# Side-chain preferences of a minibinder against PqqD

The binder covers a stretch of β-strands and the adjoining helices on coenzyme PQQ synthesis protein D (PqqD) from Cyanobacteriota. This surface offers hydrophobic side chains, exposed backbone and a few acidic groups.

Target sequence: MSLTTTISTNTTVVATPEQVSSDLAGESVILNLKTGMYFGLNEVGASIWNLLQQPRSVKDICDQILDQYEVESDQCEQDVLRLLNELVESDLIEIKDVATA

Starting sequence of the 94-residue minibinder: SKKEYKEKELKLFEKIAESIAELKSLYEKSEYDGKEIVIEEDDMIVKKIYDKENNLFIIEIYIKGEEEVHIFEIPKKKDGLIYEIKPYKEPINQ

Folding the sequences together gives this model.
């Protein structure tokens, strides 16, 4: 049995304090201090991760990424949501607006 | 900022982050010749290896006085914005 958390554009997320990360050459590496797992982020992923060092709505993240990169808004939203779901699955971000969490 | 994580584990993290950045730079510039790269710094030996059959970069970190090597596998092909690096250890002299 698994529970699935849905992230929408109105959801607010923030990086867990239980990690350490390093930003080198525009990419990031993250160590989850609870699990001992390492993760790498490409340049766009690192930009998103840097925004998550403070609570951010998904909409705010998308708006800032659209301002930085030439990408269609629908594609940007899909990529951001996909990454955020992966970060939840990796126990690297916390969801602040989940009513039943 | 960081909780009371051991200094050794944070130094390992630093070496992994540096190694990934170096491999990315070499690969993007077409400067990686496929040969093992060996760097000795402080009490650590860092080896960077390309595993062609599995399409992985392997980072091995040997720490003076330890009987196991720390191994990190980094996929060369990455689908999406994030990839997982699962660390493990193996006895030296396998």
């Amino acid at each position: 049995m698994s529970l699935t958390t849905t992230i929408s554009t109105n959801t607010t997320v923030v990086a867990t304090p239980e990690q350490v990360s390093s930003d080198l050459a525009g990419e990031s590496v993250i160590l989850n201090l609870k699990t001992g797992m390492y993760f790498g982020l490409n340049e766009v992923g690192a930009s998103i991760w840097n925004l998550l060092q403070q609570p951010r709505s998904v909409k705010d993240i998308c708006d800032q990424i659209l301002d930085q990169y030439e990408v269609e808004s629908d594609q940007c939203e899909q990529d951001v949501l996909r990454l955020l779901n992966e970060l939840v699955e990796s126990d690297l971000i916390e969801i602040k607006d989940v009513a039943t969490a | 900022s960081k909780k009371e994580y051991k200094e050794k584990e944070l130094k390992l993290f630093e070496k992994i982050a540096e190694s990934i950045a170096e491999l990315k730079s070499l690969y993007e510039k077409s400067e990686y010749d496929g040969k093992e790269i060996v760097i000795e710094e402080d009490d650590m030996i860092v080896k960077k290896i390309y595993d062609k059959e599995n399409n992985l970069f392997i980072i091995e970190i040997y720490i003076k006085g330890e009987e196991e090597v720390h191994i990190f596998e980094i996929p060369k092909k990455k689908d999406g914005l994030i990839y997982e690096i699962k660390p493990y250890k193996e006895p030296i002299n396998q």

Initially, the binder's first helix lies across the target's Val20, Val29, Leu31 and Tyr38, while its fifth strand and flanking loops pair with the target backbone from Tyr38 to Asn42. The structures, and the consequences of every change, are inferred from computed models rather than measured. Each mutant is built on the running best and compared with it.

## F13Y and I82V

The binder's helical Phe13 sits among the target's Val20, Ser21, Ser22, Val29, Ile30, Leu31 and Tyr38. Its Ile82, on the fifth strand, contacts the target's Phe39, Leu41, Leu83 and Glu86. After F13Y and I82V, the binder is predicted to hold the target far more loosely than the starting design does.

Tyr13 hydrogen-bonds to the target's Ser22 and Val29 but leaves Ile30, while Val82 keeps the same partners. The new bonds may not repay the cost of burying a hydroxyl, though the smaller valine could also contribute.

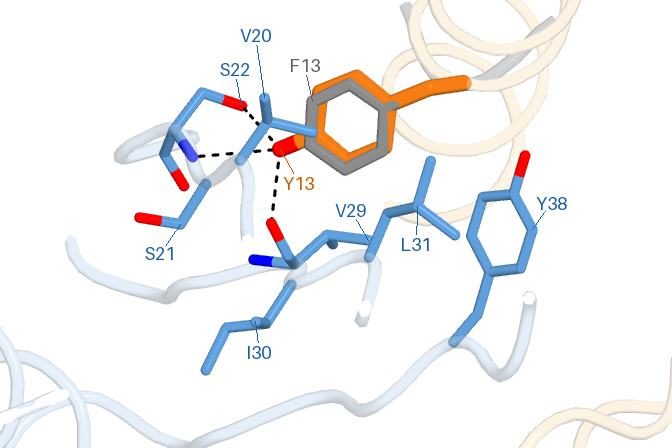
F13Y beside the target's Ser22, Val29 and Tyr38, with the old side chain gray, the new one orange and target residues blue. Only one of the repeated predictions is pictured each time, with dashes for its possible hydrogen bonds; only those that persist from model to model count as bonds in the text.

## A17P, G80A and I85M

The binder's helical Ala17 touches the target's Val29. In the loops, Gly80 grazes the target's Asn42, and Ile85 rests on its Tyr38 and Phe39. Per the model, these changes probably lower affinity.

Pro17 shifts toward the target's Ser22 and Leu24, Ala80 makes a backbone hydrogen bond to Asn42, and Met85 also reaches Val29. Proline lacks the amide hydrogen that a helix needs, so helical strain may outweigh these gains.

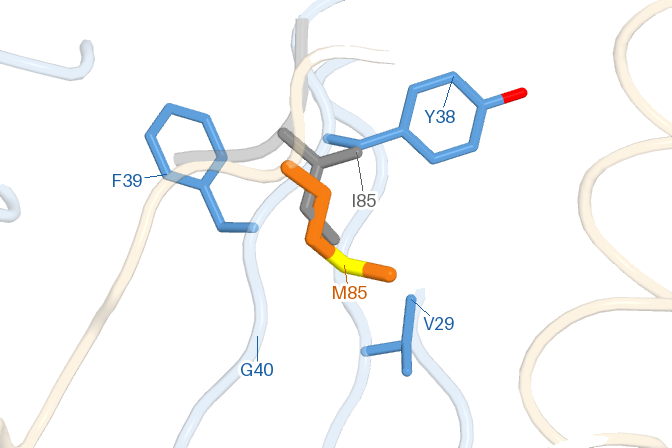
I85M with the target's Val29, Tyr38 and Phe39.

## G80S, L81Q and Y83G

Next to the binder's Gly80, Leu81 lies against the target's Asn42, Val44, Gly45 and Leu83, and strand residue Tyr83 covers the target's Gly40. For this mutant, predicted affinity falls.

Ser80 gains a backbone hydrogen bond to Asn42, and the existing backbone pairing survives. However, Gln81 packs only against the target's Leu83, and Gly83 has no side chain to cover Gly40. Lost hydrophobic burial is a likely cause, perhaps compounded by glycine's flexibility.

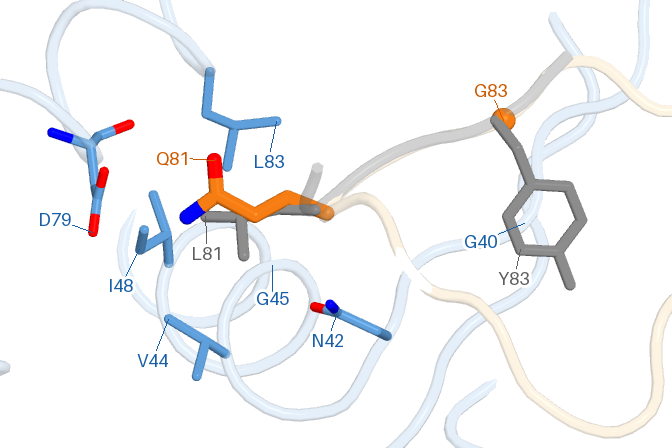
L81Q and Y83G near the target's Gly40, Asn42, Val44 and Leu83.

## L10Y, A17P and Y83F

The binder's helical Leu10, Ala17 and strand residue Tyr83 contact the target's Val20, Val29 and Gly40, respectively. After these changes, the binder is expected to grip far more loosely than the running best.

The model cannot place the mutant reliably, so its contacts offer no explanation. Proline may again disturb the helix, but the earlier Pro17 mutant still docks, suggesting that the other changes matter too.

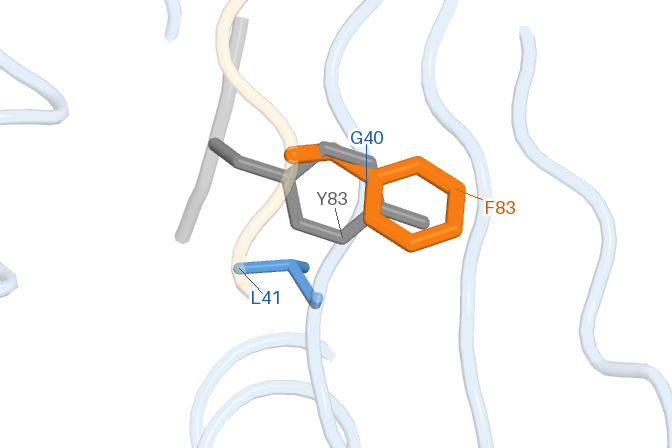
Y83F near the target's Gly40 and Leu41, with the mutant laid onto the earlier design's pose.

## K24E and G80S

The binder's helical Lys24 forms a salt bridge with the target's Glu27, whereas Gly80 scarcely meets Asn42. In the model, K24E with G80S boosts affinity, and both are carried forward.

Glu24 puts a like charge near Glu27, but the binder's Lys78 takes over the salt bridge. Ser80 makes a backbone hydrogen bond to Asn42, and the binder's Ile20 now meets the target's Leu24. A better-ordered loop and the replacement bridge may offset the repulsion; neither change is tested alone.

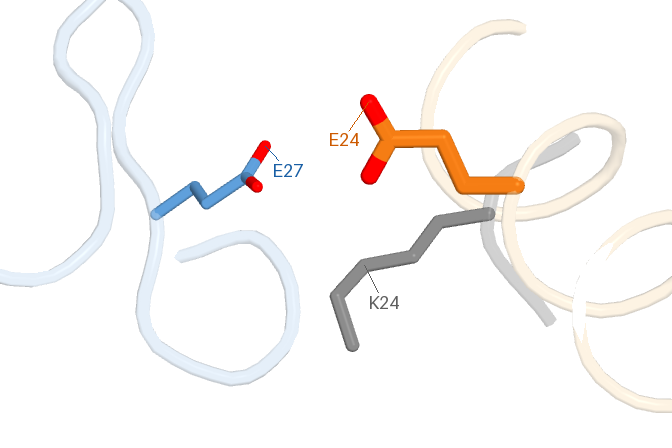
K24E beside the target's Glu27, with the old binder laid onto the new pose.

## E9Q and I16V

In the running best, the binder's helical Glu9 lies against the target's Leu31, and Ile16 has no consistent partner. For this mutant, computed affinity rises, and it becomes the running best.

Gln9 only brushes the target's Leu31, Leu33, Gly36 and Tyr38. Val16 settles against Tyr38, to which the binder's Phe13 gains a backbone hydrogen bond. Removing a charge beside a hydrophobic patch and trimming a nearby side chain may together seat the helix better.

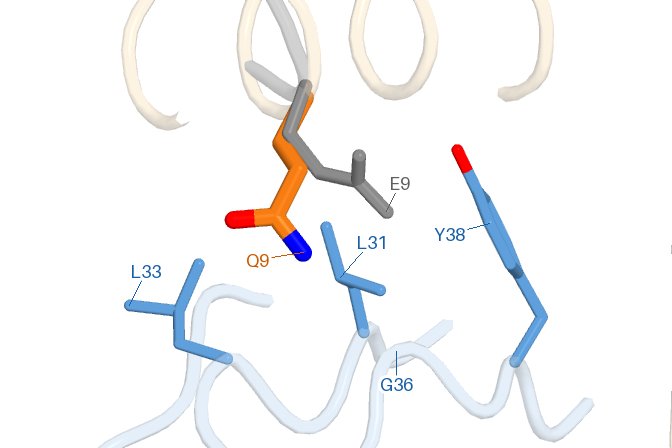
E9Q with the target's Leu31, Leu33, Gly36 and Tyr38.

## F13Y, A17W and Y83T

The binder's Phe13 fills its pocket, Ala17 skims the target's Ser22, Leu24 and Val29, and Tyr83 covers the target's Gly40 and Leu41. After these changes, the modelled hold is much looser.

Trp17 contacts the target's Leu24 and Val29, but Tyr13 retains only Val29, Leu31 and Tyr38. Thr83 keeps just its backbone bond, and the binder's Val16 leaves Tyr38. Extra bulk may lift the helix while the strand loses its aromatic cover.

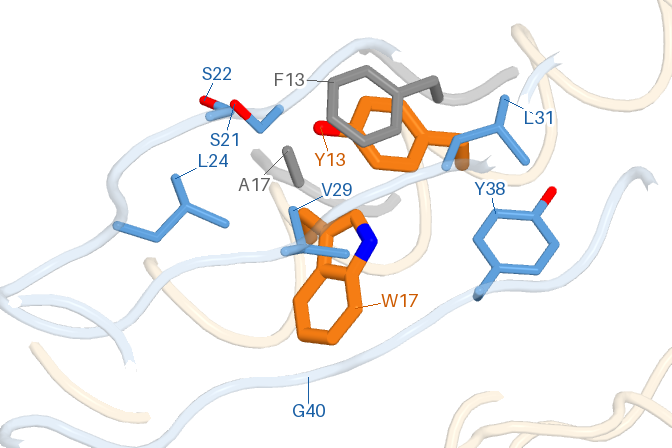
F13Y and A17W near the target's Leu24, Val29, Leu31 and Tyr38.

## K78M and L81F

The binder's loop residue Lys78 bridges to the target's Glu27 and touches Asn42, while Leu81 contacts the target's Val44, Gly45, Asp79 and Leu83. Per the model, this pair probably reduces affinity.

Met78 spreads over the target's Glu27, Gly40, Leu41 and Asn42 but cannot form a salt bridge. Phe81 loses Gly45, and the binder's Tyr83 loses Leu41. The missing charge and a poorer fit of the rigid ring are both plausible causes.

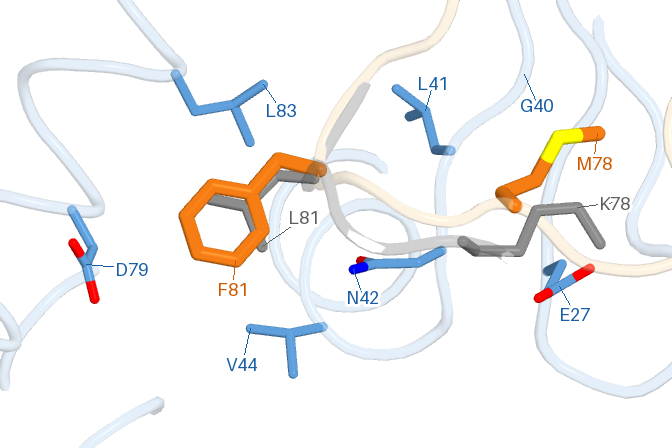
L81F and K78M with the target's Glu27, Asn42, Val44 and Leu83.

## F13L, I20W and Y83S

Besides the pocket-bound Phe13, these changes replace the binder's helical Ile20, which touches the target's Leu24 and Val29, and Tyr83, over Gly40 and Leu41. For this mutant, predicted affinity falls sharply.

Leu13 keeps the pocket's packing partners but not the backbone bond to Tyr38. Trp20 exchanges the target's Leu24 for Gly40, and Ser83 retains only backbone pairing. Leucine may fill the pocket less fully than a ring, although either other change could account for the loss.

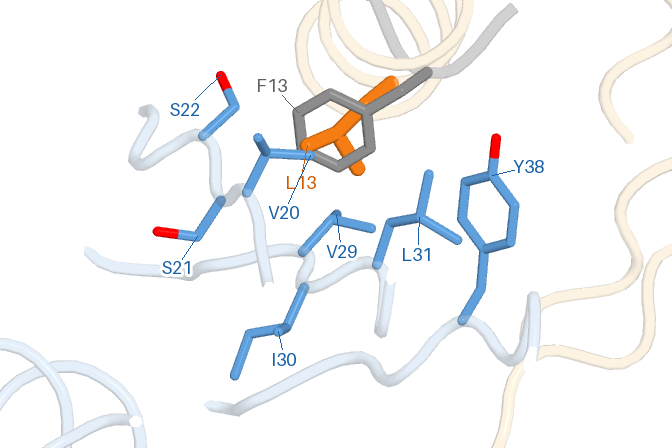
F13L among the target's Val20, Val29, Leu31 and Tyr38.

## F13S and E84F

The binder's Phe13 spans the pocket from the target's Val20 to Tyr38, and strand residue Glu84 lies on the target's Met37 and Phe39. After both changes, the predicted grip is far looser.

Ser13 hydrogen-bonds to the target's Ser22 but packs only against Val29, and Phe84 loses Phe39. The binder's Leu10, Val16 and Ile20 also lose contacts, suggesting that an underfilled pocket unsettles much of the helix.

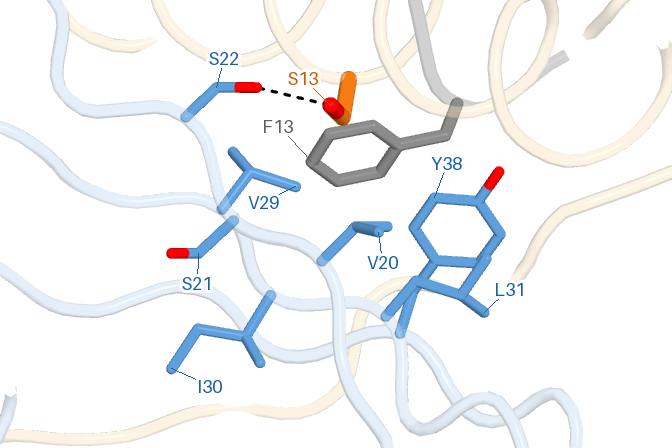
F13S with the target's Ser22, Val29, Leu31 and Tyr38.

## F13R, F72P and E84S

The binder's Phe13 and fourth-strand Phe72 both contact the target's Tyr38, and Glu84 touches Met37 and Phe39. According to the model, these changes greatly lower affinity.

No dependable binding arrangement emerges. Arginine would bring charge into a largely hydrophobic pocket, and proline could disrupt the binder's sheet, but these explanations rest on general chemistry alone.

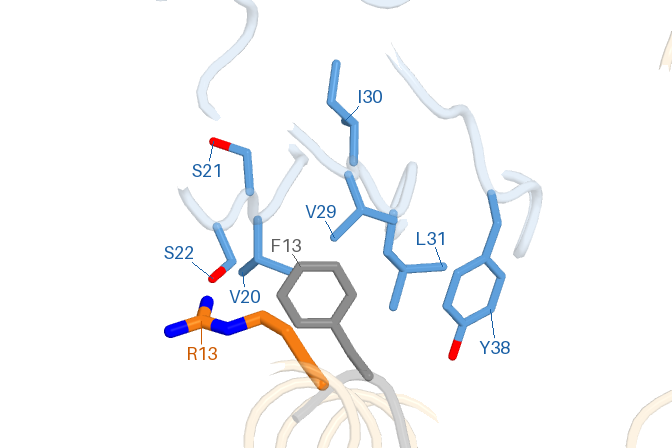
F13R near the target's Val29, Leu31 and Tyr38, with the mutant laid onto the earlier design's pose.

## F13W and Y83F

The binder's Phe13 occupies the pocket beside the target's Val29, and Tyr83 covers Gly40 and Leu41. For this mutant, computed affinity drops steeply.

The binder shifts on the target, leaving Trp13 against Tyr38 alone, while Phe83 keeps Gly40 but loses Leu41. Tryptophan appears too large for the pocket, though the missing hydroxyl at position 83 may also matter.

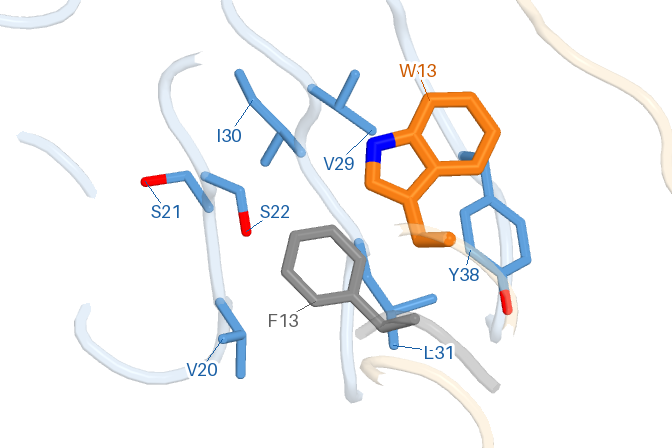
F13W with the target's Val29, Leu31 and Tyr38.

## F13Y and F72I

The binder's Phe13 and Phe72 each bring a ring against the target's Tyr38. After F13Y and F72I, the binder is expected to hold on much more loosely than the running best.

Tyr13 again hydrogen-bonds to the target's Ser22 and Val29 and leaves Ile30, while Ile72 has no stable target contact. Every Tyr13 mutant fares poorly with different companions, which points to the hydroxyl without isolating it.

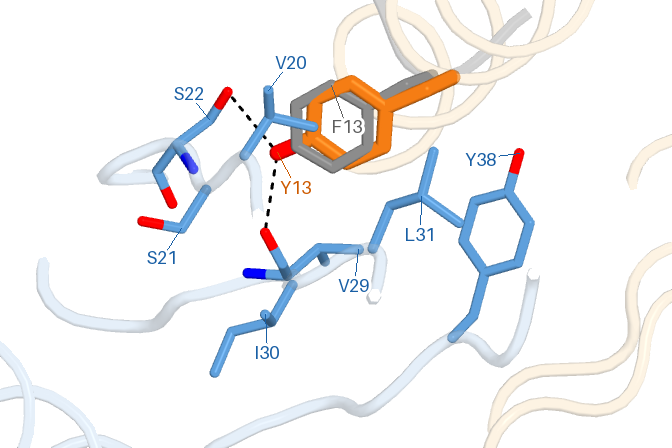
F13Y beside the target's Ser22, Val29, Ile30 and Tyr38.

## S80Y and I85W

In the loops flanking the binder's fifth strand, Ser80 bonds through its backbone to the target's Asn42, and Ile85 pairs with Tyr38 and contacts Phe39. Per the model, this pair weakens binding greatly.

The mutant has no trustworthy docked position. Large rings at both ends of the strand might obstruct its pairing, but there are no contacts with which to check this.

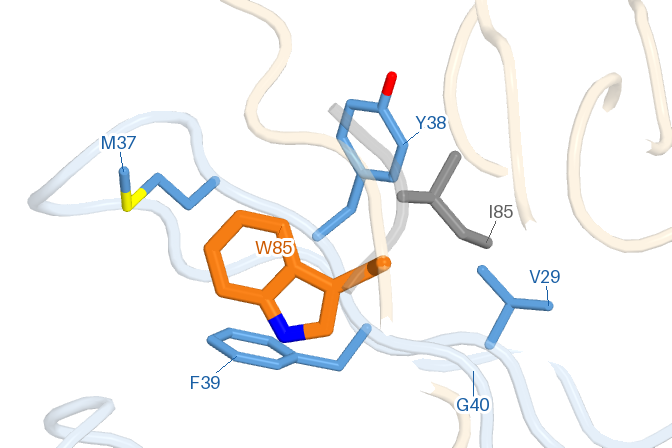
I85W near the target's Met37, Tyr38 and Phe39.

## Q9V, F72I and I85N

The binder's Gln9 lightly touches the region around the target's Leu31, Phe72 rests on Tyr38, and Ile85 on Tyr38 and Phe39. For this mutant, predicted affinity falls a long way.

Val9 contacts Leu31 and Ile72 still reaches Tyr38, but Asn85 loses Phe39. The binder's Phe13 also loses its backbone bond to Tyr38, and Tyr83 leaves Leu41. Thinner hydrophobic cover around the target's Tyr38 and Phe39 is a plausible cause.

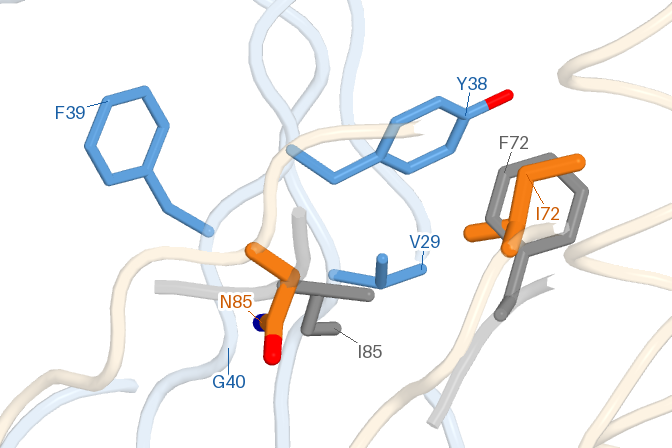
I85N and F72I with the target's Tyr38 and Phe39.

## I20L, E24K and I82F

The binder's Ile20 touches the target's Leu24 and Val29, and Glu24 sits near the like-charged Glu27. Ile82 contacts the target's Phe39, Leu41, Leu83 and Glu86. After these changes, the binder is predicted to hold on more tightly, and all are kept.

Phe82 retains those partners and extends to the target's Leu87, Ser90 and Leu92. Lys24 resumes the salt bridge to Glu27 as Lys78 gives it up, and Leu20 touches only the target's Leu24. Fuller packing and relief of repulsion probably help, though their shares cannot be separated.

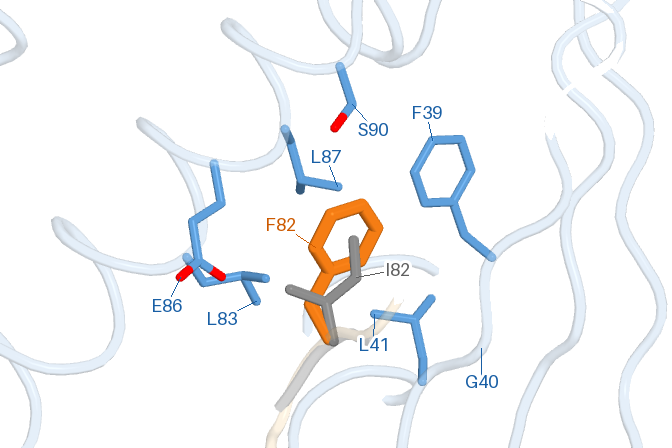
I82F among the target's Phe39, Leu41, Leu83, Leu87 and Ser90.

## The resulting design

This last mutant is the best overall. It carries E9Q, I16V, I20L, G80S and I82F, with Lys24 restored. Its interface is modelled with confidence, and its predicted binding is far stronger than that of the starting design.

Final sequence: SKKEYKEKQLKLFEKVAESLAELKSLYEKSEYDGKEIVIEEDDMIVKKIYDKENNLFIIEIYIKGEEEVHIFEIPKKKDSLFYEIKPYKEPINQ

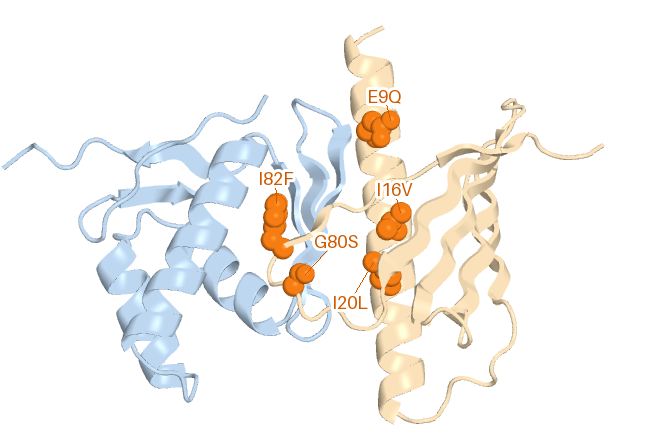
The final complex, with the target pale blue, the binder pale orange and side chains that differ from the start as orange spheres.

## What PqqD wants from a binder

The predictions favor phenylalanine at binder position 13, in the pocket lined by the target's Val20, Val29, Leu31 and Tyr38. Every mutant replacing it, whether with a smaller, larger, polar or charged residue, fares far worse, although each carries other changes.

They also favor backbone pairing of binder residues 81, 83 and 85 with the target's Asn42, Gly40 and Tyr38, supported by hydrophobic side chains: Leu81, a roomy ring such as Phe82, Tyr83 and Ile85, with Phe72 against the target's Tyr38. At the margins, the preferred designs have serine at binder position 80, neutral Gln9 together with Val16, and a lysine at 24 or 78 facing the target's Glu27.

The models argue against proline in the binder's helix or sheet, small residues at 83, polar ones at 81 or 85, and bulky rings at 17, 20, 80 or 85. Because changes always come in groups, these preferences are firmest where a pattern recurs, as at positions 13 and 83.